Mutational analysis of a minibinder against TssJ

The target was the type VI secretion system lipoprotein TssJ from Endozoicomonas.

Target sequence: MMERKKTAFVLIMVVVLLFGCRSKPSPTILTLDISAAYDINRMGSGLPTPLQTRLYELSSKTLFEQADFLDIYLKDGNTLQDSLIKKHQLPVLHPGEHRKQTFQLNSATRYIGVLGEFASYNSAMASAVEAITKGANNSLALVIEENRLRLVSTPSK

Starting binder sequence: MSKKEKEREELKKELEKVLEEAKASLKELQENPDTSPDVQSVLPEAKEFIKYVEEVIDDIDDNKSLKELIYQLRQFIIMMEYFRQ

A model of the two together, with the target as the first chain:
């Protein structure tokens, strides 16, 4: 009687442990801290202008890193293929603006790609990509100065 | 027809469409005379670029050049619409 109860209890505990190991996955969160200098995206006569930006959720960075800028801009689905998880059209970024945005990312997302629609894209550092950790709180800084954008990992808070 | 020639025809059609949008956007901005100094600094450049595209659109055969013109016109449209508001 005692041995049967102990055996049944151990079997129940093993089943519970196996079943309990399937708890809900933690969401993947991105906190994006965006800062723009006053001199961003000079156009024509040198006037700083607002910058349109796109944020891409990617499963792989390879196609994004290797593609021509205009091919991503004009035909991002065809260019990024299966690596493209989701596209976010960000609110326009004004010279001197600072903004913080939070995203709940798709569970398949492994990288964040940013594309800046600089008027002088040929002489710009117009794209950046950074890895993220699934199921964690991710913090990235998007820093824009002149015709350059950078995406930098920051310590989680 | 080759894949490259088919793409060129599609890009020329898109460029023609974007060019008409840019001309319309410029006209709307000029018809709203209460414009800021920022707008006054970029209007001549937008007009000059639109005129350039009109002059060269039929002669461009390079797909990269067509893509670049489409991109530049779209950046001017966005800028003009932003400053119109």
């Amino acid at each position: 009687m005692m041995e049967r109860k102990k055996t049944a209890f151990v079997l129940i505990m093993v089943v519970v442990l196996l079943f309990g190991c399937r708890s809900k996955p933690s969401p993947t969160i991105l906190t994006l801290d965006i800062s723009a200098a006053y001199d961003i995206n000079r156009m024509g006569s040198g006037l700083p202008t607002p910058l349109q930006t796109r944020l891409y959720e990617l499963s792989s960075k390879t196609l994004f890193e290797q593609a021509d800028f205009l091919d991503i801009y004009l035909k991002d689905g065809n260019t990024l293929q299966d690596s493209l998880i989701k596209k976010h059209q960000l609110p326009v970024l004004h010279p001197g603006e600072h903004r913080k945005q939070t995203f709940q990312l798709n569970s398949a997302t492994r990288y964040i790609g940013v594309l800046g629609e600089f008027a002088s894209y040929n002489s710009a550092m117009a794209s950046a990509v950074e890895a993220i950790t699934k199921g964690a709180n991710n913090s990235l800084a998007l820093v824009i100065e002149e015709n350059r954008l950078r995406l930098v990992s920051t310590p989680s808070k | 027809m080759s894949k490259k020639e088919k793409e060129r025809e599609e890009l020329k059609k898109e460029l023609e469409k974007v060019l008409e949008e840019a001309k319309a956007s410029l006209k709307e901005l000029q018809e709203n005379p209460d414009t800021s100094p920022d707008v006054q600094s970029v209007l001549p450049e937008a007009k000059e670029f639109i005129k350039y595209v009109e002059e060269v659109i039929d002669d461009i055969d390079d797909n990269k050049s067509l893509k670049e013109l489409i991109y530049q016109l779209r950046q001017f449209i966005i800028m003009m619409e932003y400053f119109r508001q």

Every structure and binding outcome described here was predicted computationally rather than measured.

The first variant changed binder phenylalanine 83 to leucine and was predicted to be neutral. Either side chain, on helix 3, only grazed target Leu47, so the ring appeared to contribute little in this setting. The starting design remained the incumbent.

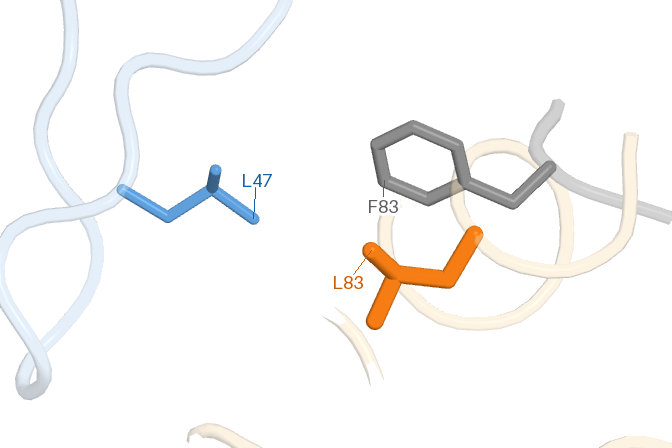
Binder phenylalanine 83 to leucine beside target Leu47, with the old side chain in gray, the new one in orange and the target residue in blue. Dashes in these pictures mark polar contacts in a single prediction; the text goes by what most predictions agree on, which may be fewer bonds.

Mutating binder valine 42 to isoleucine and lysine 64 to threonine weakened predicted binding. On helix 2, Ile42 rested against target Ser45, whereas valine had only brushed Leu47. On helix 3, Thr64 gave up the lysine's salt bridge to target Asp68. The lost charge pair may have outweighed the added packing, but the mutations were not separated, and neither was kept.

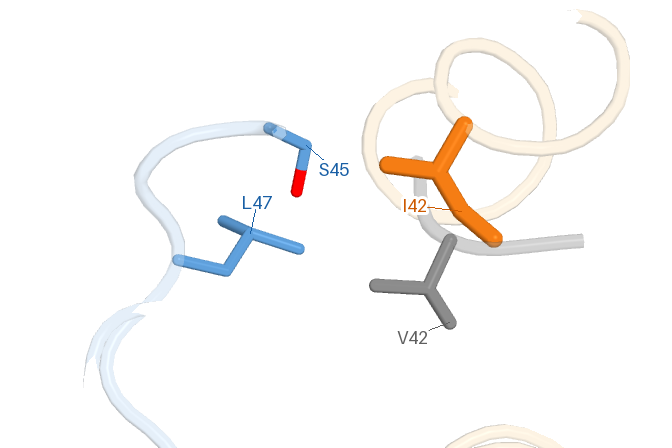
Binder valine 42 to isoleucine, with target Ser45 and Leu47.

A variant combining binder tyrosine 71 to phenylalanine with arginine 74 to serine ranked level with the incumbent and was not adopted. Without the hydroxyl, Phe71 lost the hydrogen bonds to the backbone of target Glu117 and Phe118, but it still lay against those residues and Phe69, Leu70, Tyr73 and Tyr121, and also reached Ala119. Ser74 retained little of the arginine's contact with target Tyr73. The ring's packing seemed to matter more than its hydrogen bonds.

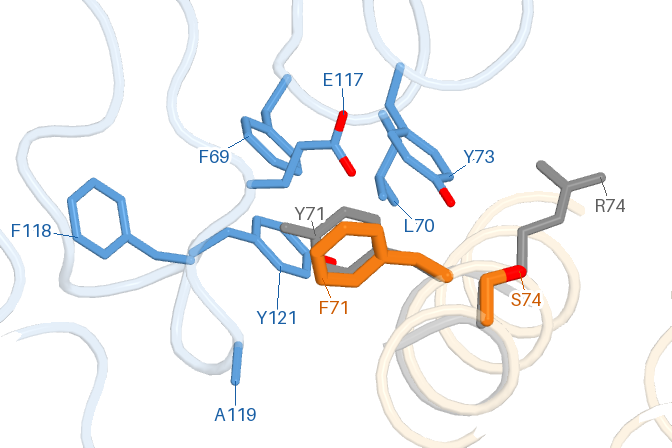
Binder tyrosine 71 to phenylalanine and arginine 74 to serine, with target Phe69, Leu70, Tyr73, Glu117, Phe118, Ala119 and Tyr121.

Changing binder serine 41 to asparagine and tyrosine 82 to tryptophan left predicted binding about the same. Residue 41, on helix 2, stayed at the fringe of target Ser45. Trp82, near the end of helix 3, reproduced the tyrosine's packing against target Pro50 and His94 and its hydrogen bond to His94. The incumbent was retained.

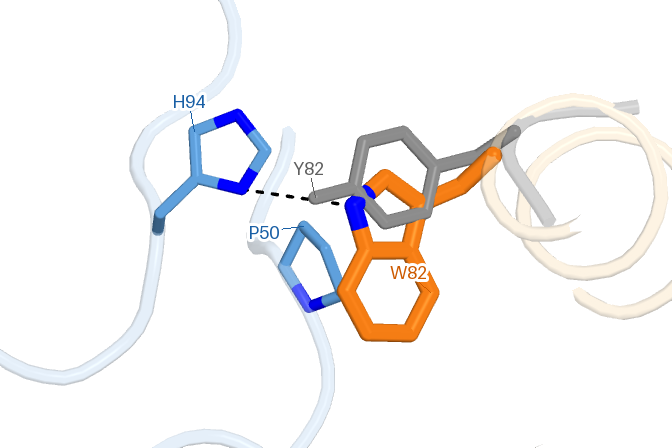
Binder tyrosine 82 to tryptophan, with target Pro50 and His94.

With binder tyrosine 71 to phenylalanine and glutamine 75 to tyrosine, the design ranked better. Phe71 again exchanged backbone hydrogen bonds for contact with target Ala119. Gln75 had touched only target Ala119, whereas Tyr75 also met Met43 and hydrogen-bonded to Thr49. Target Met43 changed partners as well, leaving binder Phe76 and Met79 for Val42 and Glu45. A long aromatic side chain with a polar tip plausibly bridged the target loops better, although this variant did not isolate it. Both mutations entered the new incumbent.

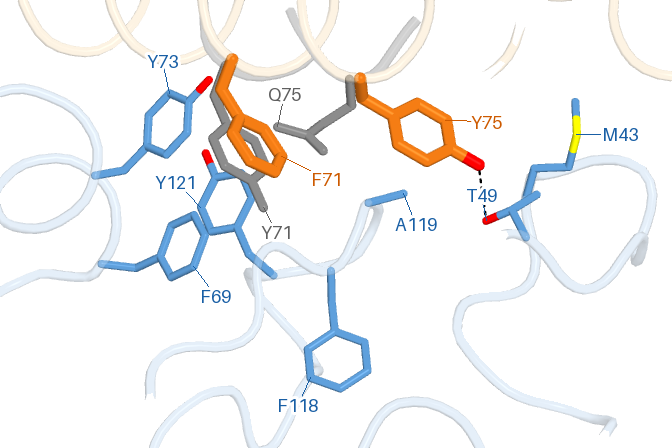
Binder tyrosine 71 to phenylalanine and glutamine 75 to tyrosine, with target Met43, Thr49, Phe69, Tyr73, Phe118, Ala119 and Tyr121.

The pairing of binder arginine 74 to aspartate and tyrosine 82 to tryptophan was predicted to be deleterious and was discarded. Asp74 kept contact with target Tyr73 and added a hydrogen bond to it, but Trp82 held only target Pro50, losing His94. On helix 2, binder Asp38 lost its packing with target Leu47, as did binder Glu45 with target Met43 and Gly44. Either mutation could have been responsible.

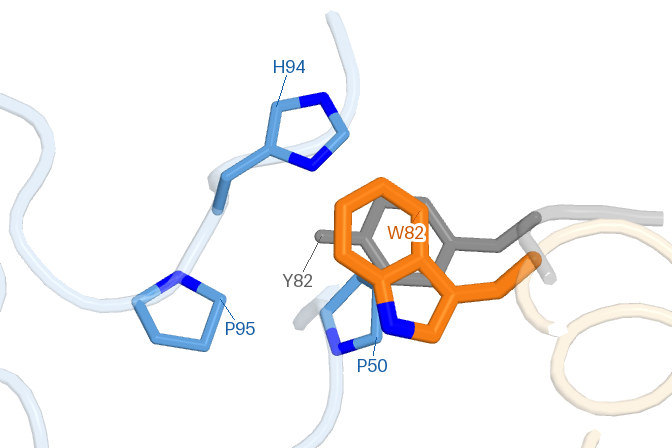
Binder tyrosine 82 to tryptophan, with target Pro50, His94 and Pro95.

On its own, binder tyrosine 82 to tryptophan ranked worse than the incumbent. The indole touched target His94 but lacked the tyrosine's hydrogen bond and its contact with target Pro50, while binder Glu45 lost its hydrogen bonds to target Ser45. Since tryptophan had been tolerated in the starting background, its bulk may have been harder to accommodate once positions 71 and 75 had changed. Tyr82 was kept.

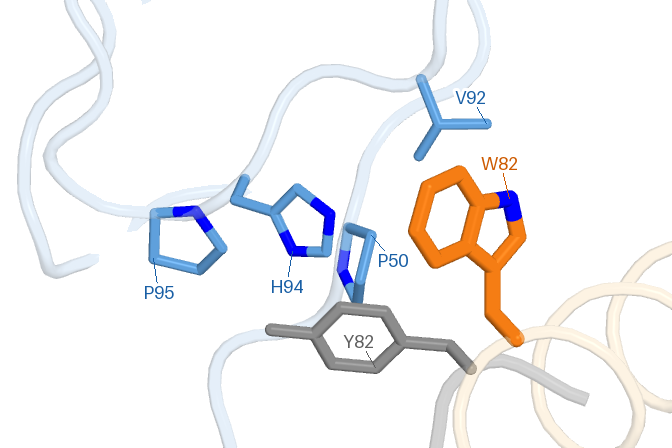
Binder tyrosine 82 to tryptophan, with target Pro50, Val92, His94 and Pro95.

Binder phenylalanine 71 to leucine, together with glutamine 72 to lysine, gave weaker predicted binding. Leu71 no longer reached target Leu70, Glu117 or Phe118, suggesting that it filled this largely hydrophobic site less completely than a ring. Lys72 lay against target Met43 but forfeited the glutamine's hydrogen bond to the backbone of target Ala119. Both losses were plausible causes, and neither mutation was carried forward.

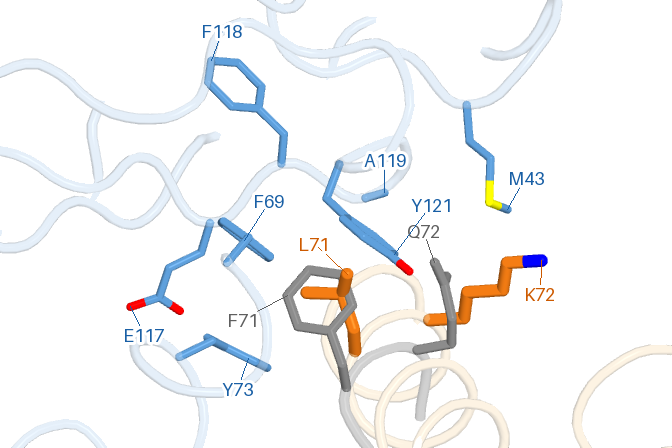
Binder phenylalanine 71 to leucine and glutamine 72 to lysine, with target Met43, Phe69, Tyr73, Glu117, Phe118, Ala119 and Tyr121.

The mutation of binder glutamate 68 to aspartate, on helix 3, was predicted to be beneficial. Glutamate had leaned on target Leu70 while hydrogen-bonding to Tyr121; aspartate kept that bond and packed against Tyr121 itself. Binder Tyr75 also shifted its packing from target Met43 to Thr49. With the charge unchanged, the shorter side chain may have allowed a closer fit at target Tyr121. This variant became the incumbent.

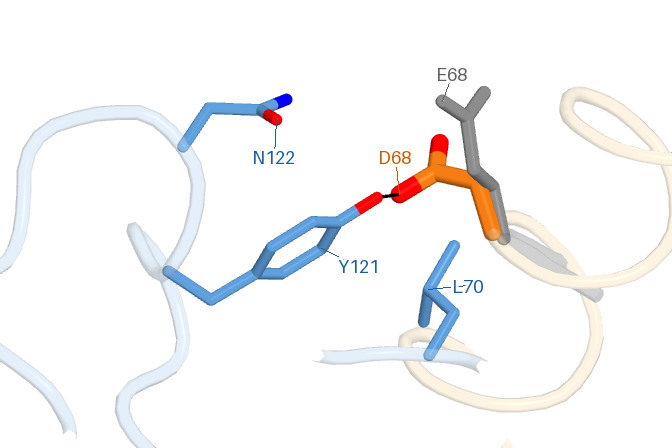
Binder glutamate 68 to aspartate, with target Leu70, Tyr121 and Asn122.

Changing binder tyrosine 82 to asparagine made predicted binding much weaker. Asn82 touched target Val92 in place of Pro50 and His94, and binder Val42 and Glu45 both lost target Met43. The small amide apparently could not replace a ring that offered a flat face to the proline and a hydrogen bond to the histidine. The mutation was rejected.

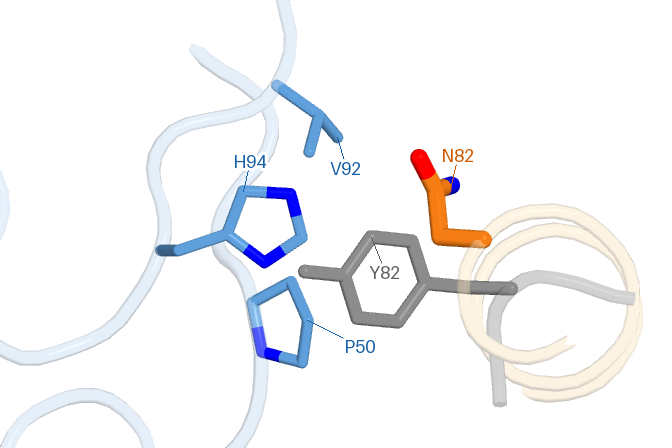
Binder tyrosine 82 to asparagine, with target Pro50, Val92 and His94.

A variant carrying binder aspartate 68 to glutamate and isoleucine 78 to phenylalanine ranked about the same as the incumbent, which stayed in place. Glu68 returned to target Leu70, still hydrogen-bonded to Tyr121. Phe78 preserved the isoleucine's contact with target Gln52 and extended to Pro50 and Val92. Its broader packing may have offset the reversal at position 68, but it was not tested alone.

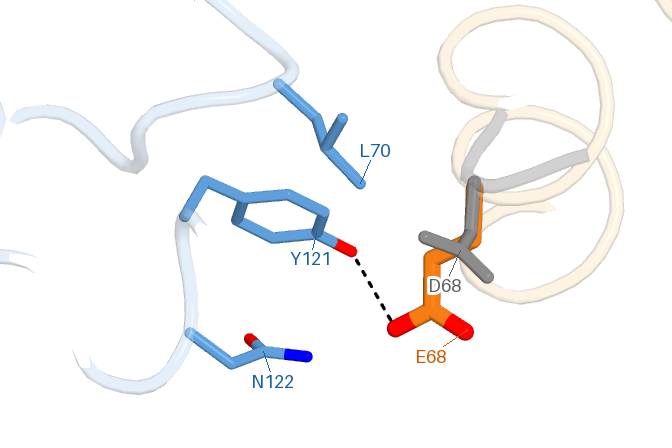
Binder aspartate 68 to glutamate, with target Leu70, Tyr121 and Asn122.

Binder lysine 17 to glutamate was predicted to be neutral and was not retained. Neither side chain at this helix 1 position made a persistent contact with the target, which probably explained why reversing the charge mattered so little.

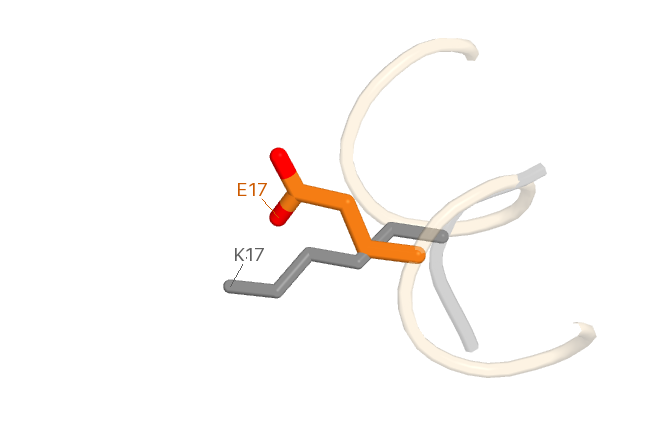
Binder lysine 17 to glutamate, with no target residue near enough to be drawn.

Mutating binder valine 42 to leucine produced no clear change in predicted binding. Both aliphatic side chains rested on target Met43, and the extra carbon found no new partner. The incumbent kept its valine.

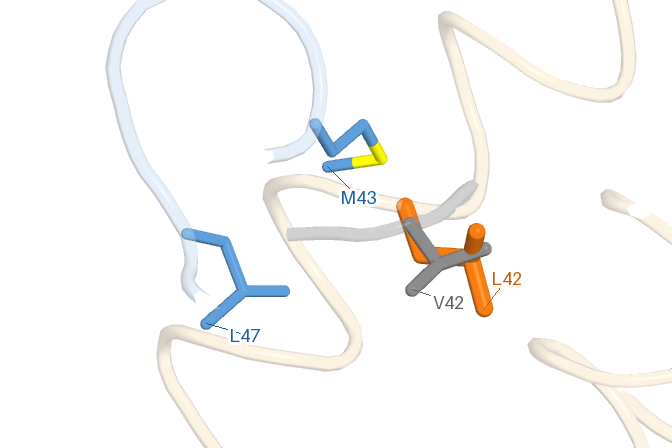
Binder valine 42 to leucine, with target Met43 and Leu47.

The variant with binder arginine 74 to leucine ranked far worse and was dropped. Leucine still packed against target Tyr73, but binder Val42 and Glu45 lost target Met43, and Glu45 lost its hydrogen bond to the backbone of target Gly44. The local contacts did not explain so large an effect, particularly as serine had been tolerated here in an earlier double mutant.

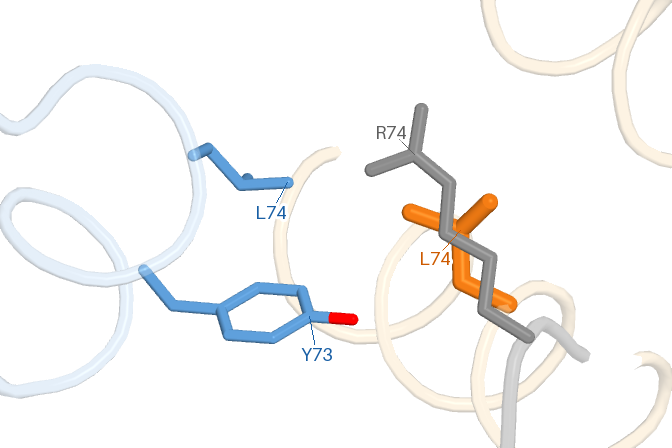
Binder arginine 74 to leucine, with target Tyr73 and Leu74.

Together, binder glutamine 72 to alanine and arginine 74 to lysine were predicted to be strongly deleterious. Alanine could not supply the side-chain hydrogen bond to the backbone of target Ala119, while lysine preserved the positive charge and the contact with target Tyr73. Helix 2 again lost interactions with target Met43 and Gly44. The effect could not be assigned to one mutation, and both were set aside.

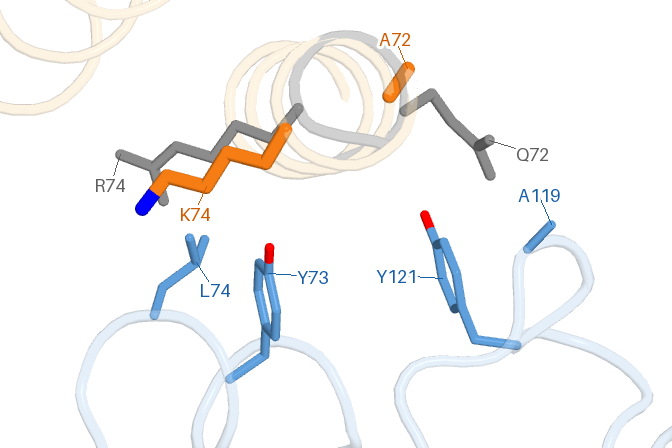
Binder glutamine 72 to alanine and arginine 74 to lysine, with target Tyr73, Leu74, Ala119 and Tyr121.

With binder glutamate 45 to aspartate and phenylalanine 71 to proline, predicted binding was much weaker. Glu45 had lain along target Met43, Gly44 and Ser45, hydrogen-bonding to the loop's backbone and the serine side chain; the shorter aspartate made no lasting contact. Pro71 retained target Leu70, Tyr73 and Tyr121 but lost Phe69, Glu117, Phe118 and Ala119. Proline, lacking a backbone amide hydrogen, may also have distorted helix 3. The incumbent was unchanged.

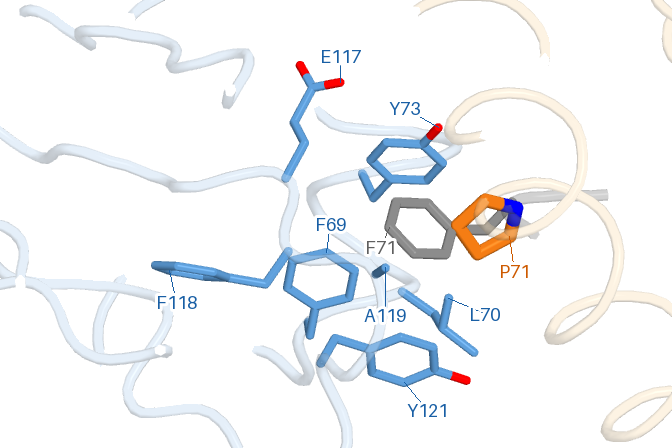
Binder phenylalanine 71 to proline, with target Phe69, Leu70, Tyr73, Glu117, Phe118, Ala119 and Tyr121.

Binder glutamate 45 to aspartate, combined with tyrosine 75 to asparagine, ranked worse and was not kept. Asp45 again failed to engage the target loop. Asn75 only skimmed target Asn41, Glu117 and Ala119, losing the tyrosine's packing and hydrogen bond at Thr49. Both replacements appeared too short, although their separate costs were unresolved.

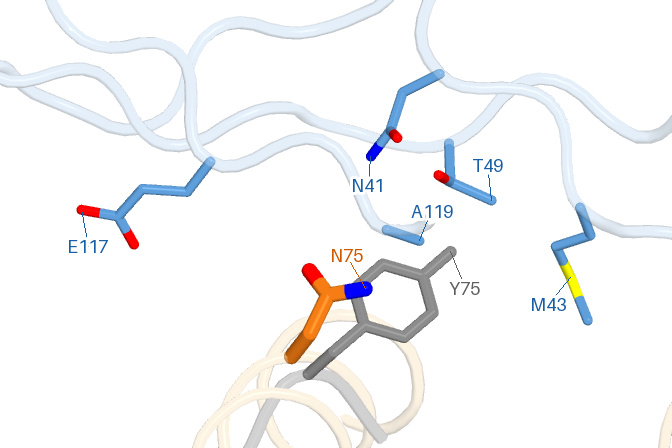
Binder tyrosine 75 to asparagine, with target Asn41, Met43, Thr49, Glu117 and Ala119.

Changing binder glutamate 9 to valine and phenylalanine 71 to tyrosine was predicted to be neutral, and the incumbent stood. Position 9, on helix 1, had no stable target contact in either form. Tyr71 regained the hydrogen bonds to the backbone of target Glu117 and Phe118 but lost Ala119. The two rings thus seemed interchangeable, which pointed indirectly to binder Tyr75 as the source of the earlier joint gain.

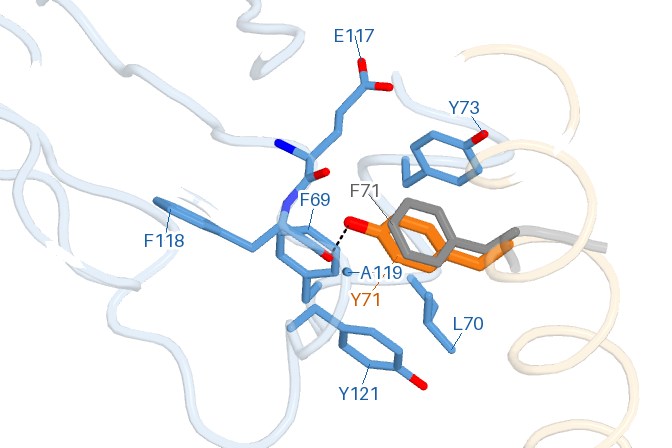
Binder phenylalanine 71 to tyrosine, with target Phe69, Leu70, Tyr73, Glu117, Phe118, Ala119 and Tyr121.

The best design overall carried glutamate 68 to aspartate, tyrosine 71 to phenylalanine and glutamine 75 to tyrosine. It ranked better than the starting binder, and its interface was predicted with confidence.

Final binder sequence: MSKKEKEREELKKELEKVLEEAKASLKELQENPDTSPDVQSVLPEAKEFIKYVEEVIDDIDDNKSLKDLIFQLRYFIIMMEYFRQ

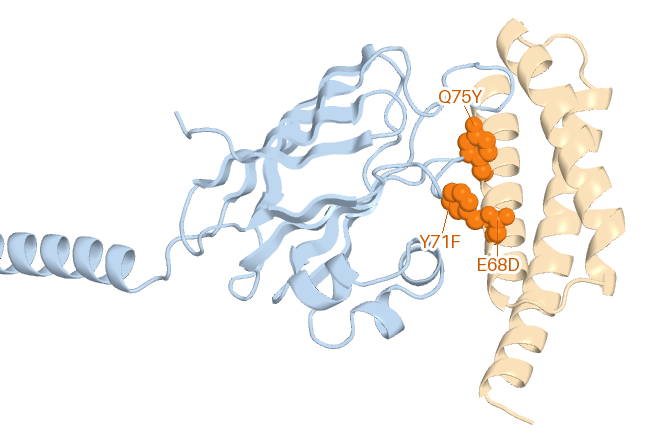
The whole final complex, with the target in pale blue, the binder in pale orange and the side chains that differ from the start as orange spheres.

Against TssJ, the predictions favored a row of aromatic side chains along binder helix 3. Position 71 suited phenylalanine or tyrosine, set among target Phe69, Leu70, Tyr73, Phe118 and Tyr121. Position 75 suited a tyrosine spanning target Thr49 and Ala119, and position 82 a tyrosine against target Pro50 and His94. Around these, the favored binder had polar residues: Asp68 bonded to target Tyr121, Gln72 bonded to the backbone of target Ala119, and Arg74 lying against target Tyr73. Binder Lys67 formed a salt bridge with target Asp71 but was never varied. On helix 2, the predictions favored a glutamate at position 45, long enough to reach the target loop from Met43 to Ser45, with valine or leucine at position 42.

The predictions disfavored asparagine or tryptophan at binder position 82 once Phe71 and Tyr75 were present, as well as leucine at 74. Evidence from paired mutations, which was less certain, also argued against leucine or proline at 71, shorter side chains at 45 and 75, and replacing Gln72. Many variants that ranked worse lost contacts between helix 2 and the target's Met43 loop even when only helix 3 was mutated, suggesting that the predictions favored keeping both helices engaged.